# A minibinder for a Ruminococcus difficilis protein

The target is a nucleotidyltransferase domain-containing protein from Ruminococcus difficilis.

Target sequence: MQVWFYPEFSRHFGRYYRKGVVVMPTRSEIENTIKALLVRYNAEYALLFGSYARGEETPDSDIDVVVFGGKNFKKSNIFAFAEDLREALGINADVFEISEVDKGSPLYENLMNEGIEILR

Starting binder, of 64 residues: QSEREYEQGKEKLKELLKEVDDIEDVKEMIENIQGKVARAEEPGVKNHYKQALEMVEKHLKALQ

Co-folded model of the target and the binder:
Amino acid sequence: MQVWFYPEFSRHFGRYYRKGVVVMPTRSEIENTIKALLVRYNAEYALLFGSYARGEETPDSDIDVVVFGGKNFKKSNIFAFAEDLREALGINADVFEISEVDKGSPLYENLMNEGIEILR
Amino acid sequence: QSEREYEQGKEKLKELLKEVDDIEDVKEMIENIQGKVARAEEPGVKNHYKQALEMVEKHLKALQ
């Protein structure tokens, strides 16, 4: 997996221009990274949603993920999960645990309508 | 833009800490973040993790 830095968007994980072109992670790289993190943190599965799920992503897009942690997942690990994801993929990630998401909210509706299931 | 993303991450961490009161879990968070500070090569990334570390250390102190 390649990590690229883009100075205008994140000093944390940075995106990189190579000859003026930002290199974005592939769907397979995203899924494999999330699968590895699900195992690392004992979470059950995740839903990828937002622009990356719709195939509408741009170099400025965040990766949007909801983690369904389950009984063995420690909520305290959600910050580490998010930071590991950002570091591995080199782009910003917006990560929630499902308990943070109200079932009546627009976010929940988006998850149910467009979420792509990623199993460990 | 990247400063905005760092601030958003810290706000999420602040909200998370309101729900984490197990001292051993907080200590594990500290150990993880300490590792990230040590491994960070870019000054902005290192500073981000140092700020996160301060937040979690303050939370631990409040629990003890």

All structures and binding effects described here are computed, and none is measured.

## The helices facing target Phe79

Does p.Leu16Met + p.Tyr49Lys improve predicted binding over the starting design?

No, it is a large regression. Binder Leu16, in helix 1, nestles against target Lys75, Ser76 and Ile78, while Tyr49, in helix 3, hydrogen-bonds to target Glu83 and Glu87. The candidate cannot be placed reliably. Methionine's flexibility or the missing ring could be responsible, and the starting design remains the current lead.

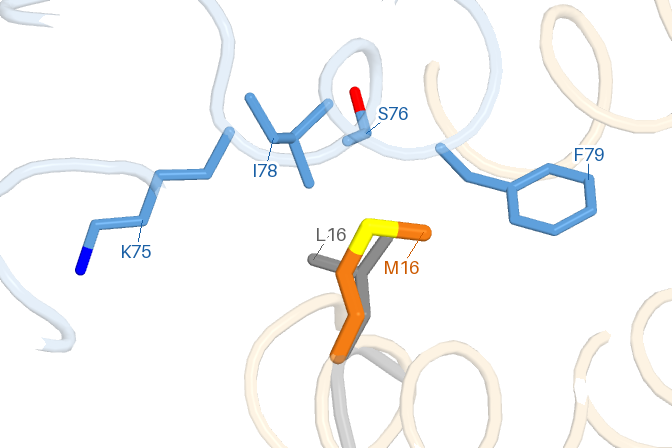
p.Leu16Met overlaid on the earlier pose near target Lys75, Ser76, Ile78 and Phe79, with the old side chain gray, the new one orange and target residues blue. Dashes in these pictures mark polar contacts in a single prediction; only those that persist from model to model count as bonds in the text.

In what direction, if any, does p.Gly9Glu + p.Lys12Val move predicted binding?

Steeply downward, with no trustworthy docked structure. In helix 1, Gly9 grazes target Phe79 and Arg86, and Lys12 forms a salt bridge with target Asp94 and a hydrogen bond to the Val95 backbone. Valine's side chain can do neither, though the added glutamate may also contribute.

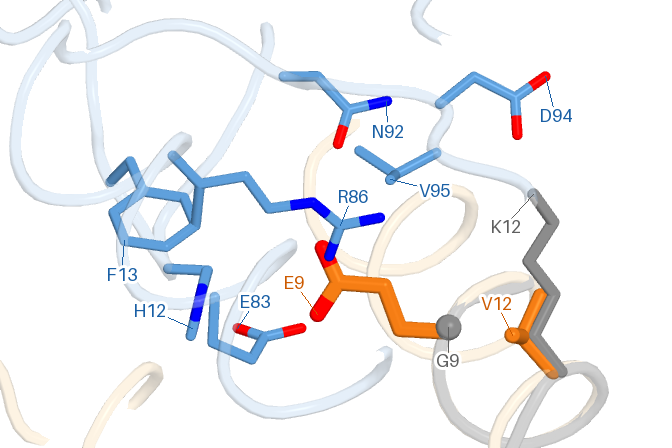
p.Gly9Glu + p.Lys12Val overlaid on the earlier pose, with target residues including Arg86, Asp94 and Val95.

What is the predicted effect of p.Gly44Glu + p.Ala52Leu?

Unfavourable: binding suffers. Both positions are in helix 3, and 44 has no lasting target contact either way. Leu52 meets target Phe79 as alanine does, but binder Ile33 loses that ring and Tyr49 loses its bond to target Glu87. Fresh polar contacts with target Arg15 and Tyr41 do not compensate. Leucine may crowd the space around the ring.

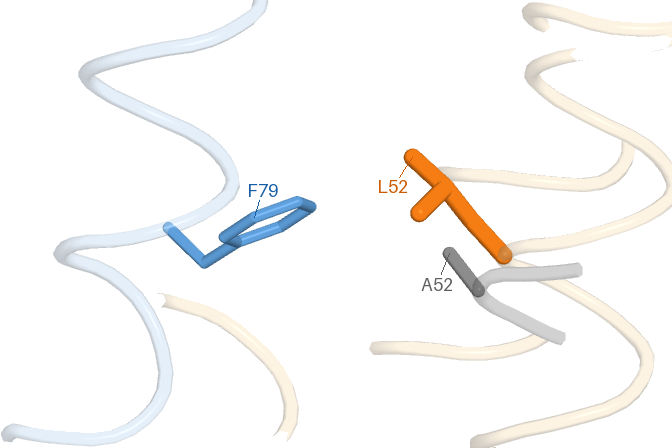
p.Ala52Leu beside target Phe79.

Does predicted binding rise after p.Ser2Thr + p.His48Ser?

No, it falls sharply. Ser2, in the N-terminal loop, holds no stable contact, and His48, in helix 3, only brushes target Glu83. Neither replacement engages the target, yet the binder shifts and loses its contacts from Lys12, Leu16 and Ala52 to target Val95, Ser76 and Phe79, respectively. The mutated residues' own contacts do not explain this.

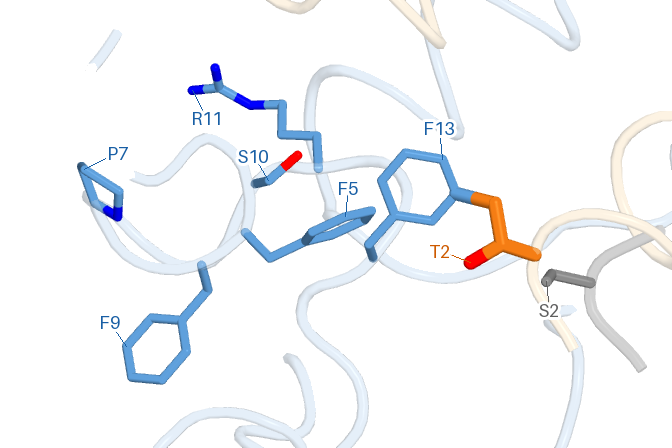
p.Ser2Thr near target Phe5, Pro7, Phe9, Ser10, Arg11 and Phe13.

Is p.Leu13Met + p.Asp25Ser + p.Glu42Ala a predicted improvement?

No, it is far worse, and its placement is uncertain. In the current lead, Leu13 of helix 1 rests on target Phe79, Asp25 of helix 2 pairs with target Lys74, and loop residue Glu42 skims target Arg11. A less snug fit to the ring or the removal of two acids could each matter.

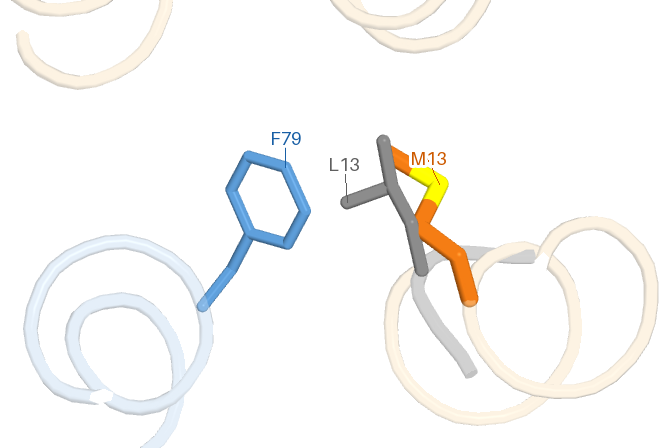
p.Leu13Met overlaid on the earlier pose beside target Phe79.

## The charged contacts and the rim

Which way does p.Gly9Ala + p.Lys12His + p.Lys36Ile move predicted binding?

Far downward, leaving no dependable pose. Alanine adds only a methyl group at 9, while histidine is shorter than Lys12 and mostly uncharged. Isoleucine cannot reproduce the salt bridges from Lys36, in helix 2, to target Asp84 and Glu87. Losing positive charge opposite two acidic sites is a plausible cause.

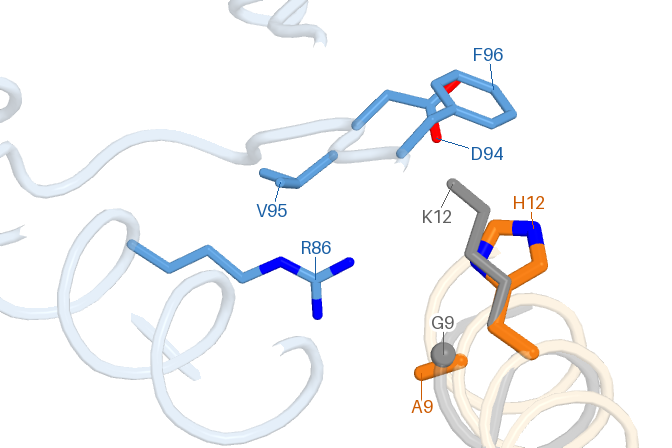
p.Gly9Ala + p.Lys12His overlaid on the earlier pose near target Arg86, Asp94, Val95 and Phe96.

How does p.Gln1Ile + p.Asp25Tyr + p.Val45Asn affect predicted binding?

Very unfavourably, and no convincing complex emerges. Binder Gln1 has no regular partner, but tyrosine puts a bulky ring where Asp25 pairs with target Lys74. Asparagine, a poor helix former, replaces Val45 of helix 3, which leans on target His12. Their separate effects are unknown.

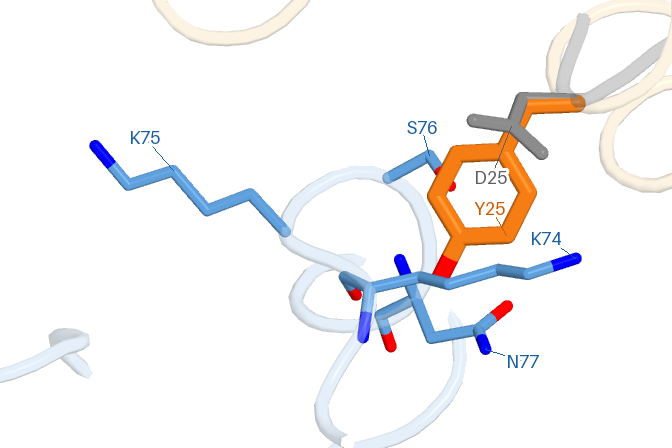
p.Asp25Tyr overlaid on the earlier pose near target Lys74, Lys75, Ser76 and Asn77.

Is binding expected to rise after p.Lys12Ser + p.Glu42Met?

No, it drops a long way, and the binder's position is unresolved. Serine is uncharged and probably too short to reach target Asp94 and Val95 as Lys12 does. Because binder Glu42 is only marginally involved, position 12 is the likelier cause.

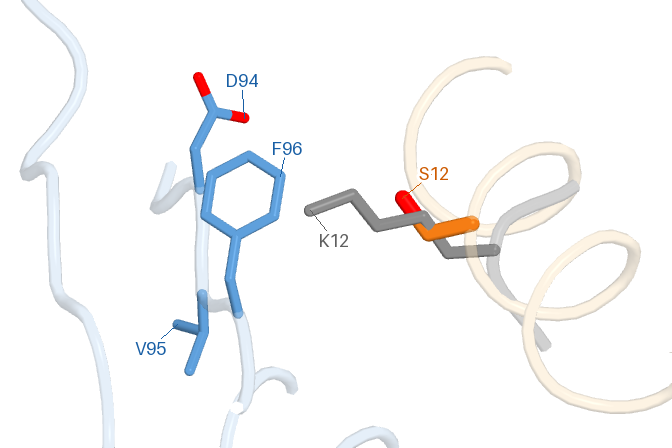
p.Lys12Ser near target Asp94, Val95 and Phe96.

Does p.Gln1Met + p.Tyr6Phe represent a gain in predicted binding?

No, a regression. Met1 picks up glancing contact with target Glu8 and Phe13, but Phe6, in helix 1, does not keep tyrosine's contact with target His12. Binder Leu16 also loses touch with target Ser76. The hydroxyl may help seat this end of the helix.

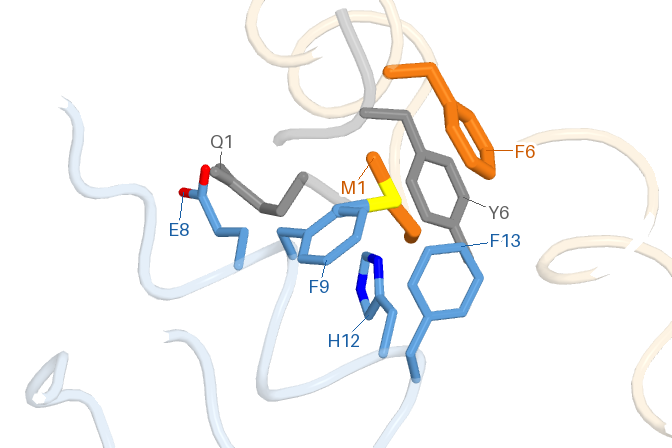
p.Gln1Met + p.Tyr6Phe near target Glu8, Phe9, His12 and Phe13, with the old binder overlaid on the new pose.

## Around target Arg86 and Asp94

In what direction, if any, does p.Glu5Gln + p.Lys14Gly shift predicted binding?

Upward, and this candidate becomes the current lead. In helix 1, Glu5 touches target Asn92 but lies near the like-charged target Asp62. Gln5 keeps the Asn92 contact and also meets target Arg86. Relief of repulsion probably helps, although position 14, which stays clear of the target, could act indirectly.

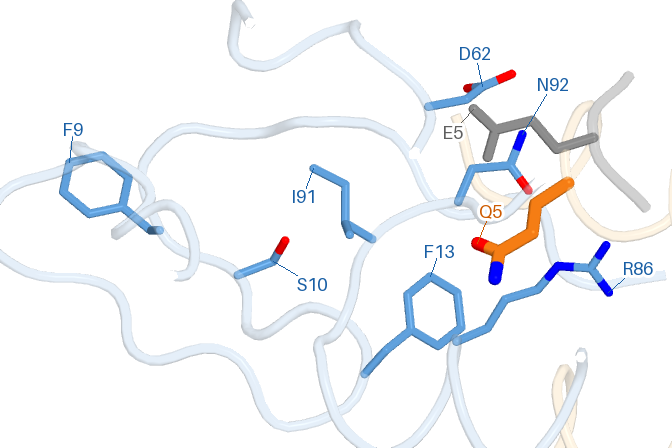
p.Glu5Gln among target residues including Asp62, Arg86 and Asn92.

What does p.Ser2Phe + p.Lys12Arg + p.Asp25Asn do to predicted binding?

Very little: the effect is about neutral, so the current lead stays. Phe2 trades a faint contact with target Phe13 for packing against target Tyr17. Arg12 exchanges target Asp94 and Val95 for contact with Phe96 and a salt bridge to Glu100. Asn25 gives up the salt bridge to target Lys74. Gains and losses may cancel, but a long, positive side chain seems workable at 12.

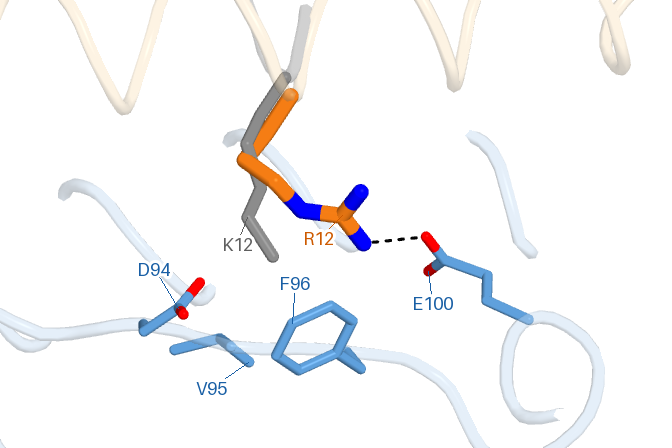
p.Lys12Arg near target Asp94, Val95, Phe96 and Glu100.

Does modelled binding rise after p.Lys36Arg + p.Val45Glu?

Yes, it rises, and both mutations are carried forward. Arg36 keeps lysine's salt bridges to target Asp84 and Glu87 and adds a hydrogen bond to the target's Ala80 backbone. Position 45 swaps contact with target Phe13 for salt bridges to target Arg11 and Arg86, despite sitting near Glu87. Binder Tyr49 also gains a bond to Arg86. Both new side chains appear to suit this mixed patch of charges.

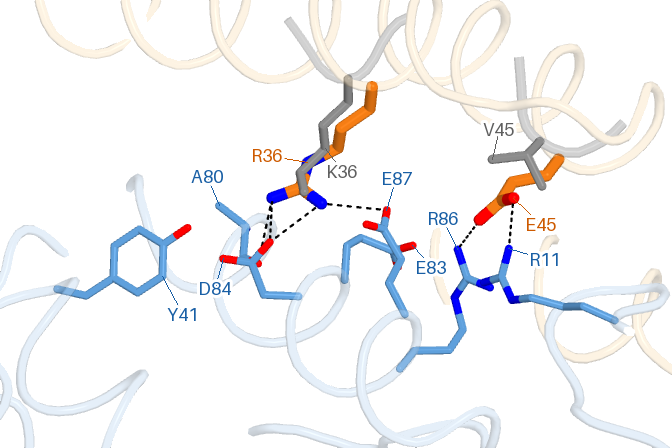
p.Lys36Arg + p.Val45Glu with target residues including Arg11, Ala80, Asp84, Arg86 and Glu87.

Is p.Gly9His + p.Glu24Asp + p.Tyr49Phe expected to improve binding?

Yes, it is an improvement and takes over as the current lead. Where glycine hardly reaches the target, His9 lies against Arg86 and hydrogen-bonds to it and Asn92. Phe49 stays against target Glu83 but gives up tyrosine's hydrogen bonds to Glu83, Arg86 and Glu87. Position 24, in helix 2, remains out of contact.

Elsewhere, binder Lys12 gains a salt bridge to target Glu100, and Glu45 loses both its bridge to target Arg86 and its closeness to Glu87. Histidine plausibly takes over as the partner of Arg86, though its contribution is not isolated.

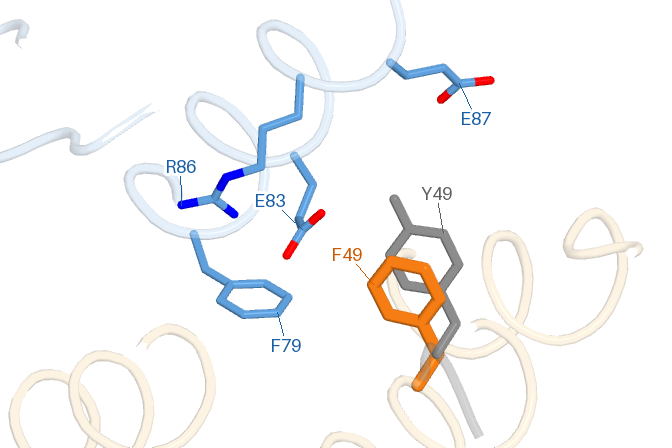
p.Tyr49Phe near target Phe79, Glu83, Arg86 and Glu87.

## Target Lys74 to Phe79 and the binder's first helix

Where does p.Leu16Asp + p.Glu28Leu take predicted binding?

Sharply downward, with no credible binding position. Aspartate puts a charge where Leu16 fits against target Lys75, Ser76 and Ile78, and leucine removes the salt bridge from Glu28, in helix 2, to target Lys74. Burying a charge is usually costly, which makes position 16 the stronger suspect.

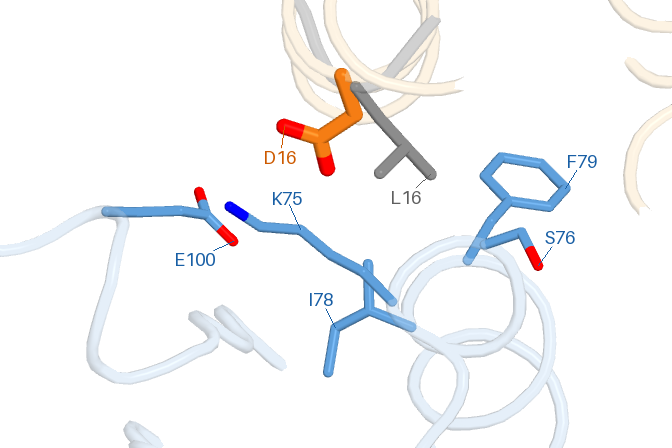
p.Leu16Asp overlaid on the earlier pose near target Lys75, Ser76, Ile78, Phe79 and Glu100.

What is the computed effect of p.Glu28Gln + p.Ile33Met?

Neutral: binding is essentially unaltered, and neither mutation is kept. Met33, in helix 2, covers target Phe79 as isoleucine does, while Gln28 lets go of target Lys74. That salt bridge looks dispensable, perhaps because binder Asp25 serves the same lysine.

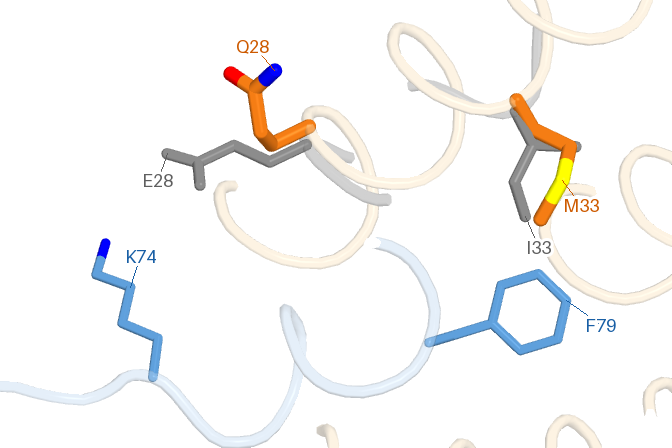
p.Glu28Gln + p.Ile33Met beside target Lys74 and Phe79.

Does predicted binding go up after p.Gln1Asp + p.Gln5Asn?

No, it stays about flat, and the current lead is retained. Asp1 drops a slight contact with target Phe13. Asn5 remains against target Asn92 and adds a hydrogen bond to it, suggesting that either neutral amide can serve here.

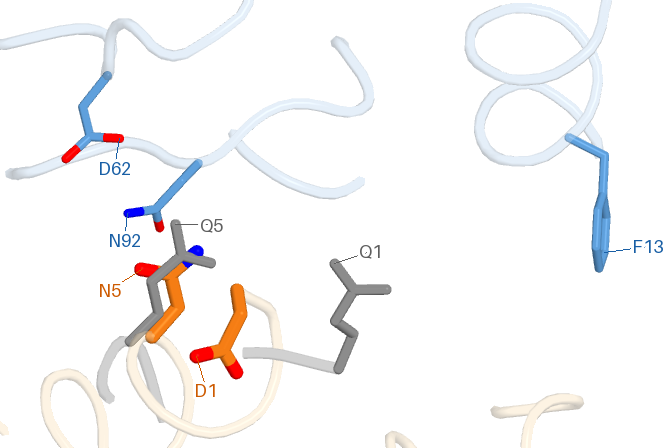
p.Gln1Asp + p.Gln5Asn near target Phe13, Asp62 and Asn92.

Does p.Leu13Phe + p.Glu19Arg improve modelled binding?

No, it is a major regression. Binder Phe13 still meets target Phe79, but Arg19, in helix 1, abandons glutamate's salt bridge with target Lys75 and lies against target Glu100. The binder moves, gaining helix 3 contacts with target Glu83 and Phe79, while Gln5 leaves target Asn92 and His9 leaves target Arg86. Either the larger ring or the reversed charge could displace helix 1.

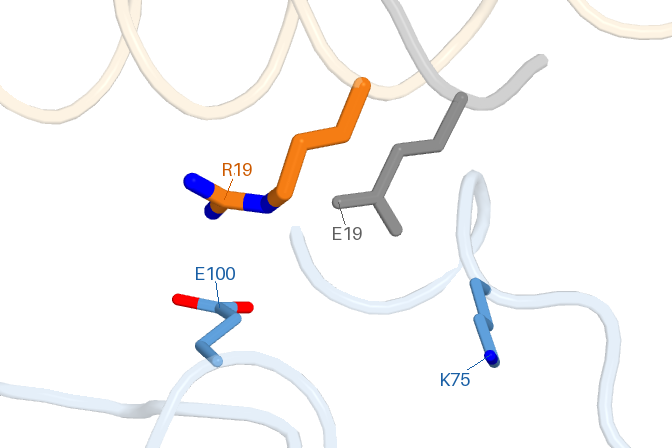
p.Glu19Arg near target Lys75 and Glu100.

## The whole interface

The best design carries p.Glu5Gln + p.Gly9His + p.Lys14Gly + p.Glu24Asp + p.Lys36Arg + p.Val45Glu + p.Tyr49Phe. It is predicted to bind far better than the starting design, with a confidently modelled interface.

Its sequence: QSERQYEQHKEKLGELLKEVDDIDDVKEMIENIQGRVARAEEPGEKNHFKQALEMVEKHLKALQ

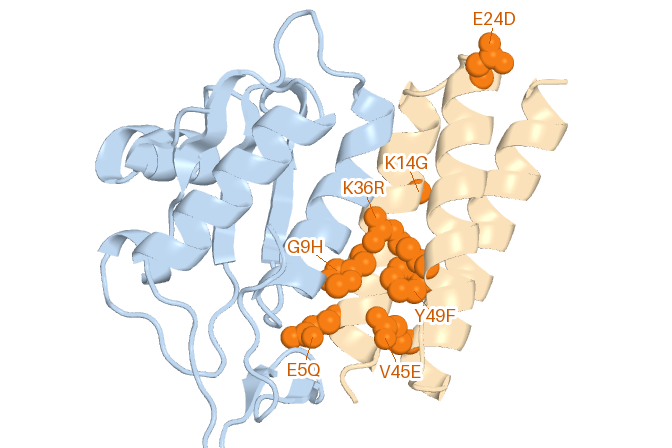
The final complex, with the target pale blue, the binder pale orange and side chains that differ from the start as orange spheres.

Every candidate combines mutations, so preferences at single positions are inferences. The predictions favour a hydrophobic centre, with binder Leu13 and Ile33 against target Phe79, Leu16 against target Lys75, Ser76 and Ile78, and Val20 and Met29 against target Ser76. Methionine seems tolerated at 33, whereas candidates that alter 13 or 16, or enlarge 52, fare worse.

Around that centre, they favour long, positive side chains at binder position 12, facing target Asp94 or Glu100, and at 36, facing target Asp84 and Glu87. Acids at 19, 25 and 28 meet target Lys75 and Lys74, though one of the two facing Lys74 can apparently give way to an amide. Near target Arg86 and Asn92, a neutral amide at 5 and histidine at 9 are preferred. Position 49 suits an aromatic ring against target Glu83, with no apparent need for a hydroxyl. Glu45 arrives with a predicted gain but is not among the final design's main contacts.

The predictions argue against an acid at binder position 5 or 16, a short or uncharged residue at 12, a hydrophobic one at 36, and combining extra bulk at 13 with a positive charge at 19.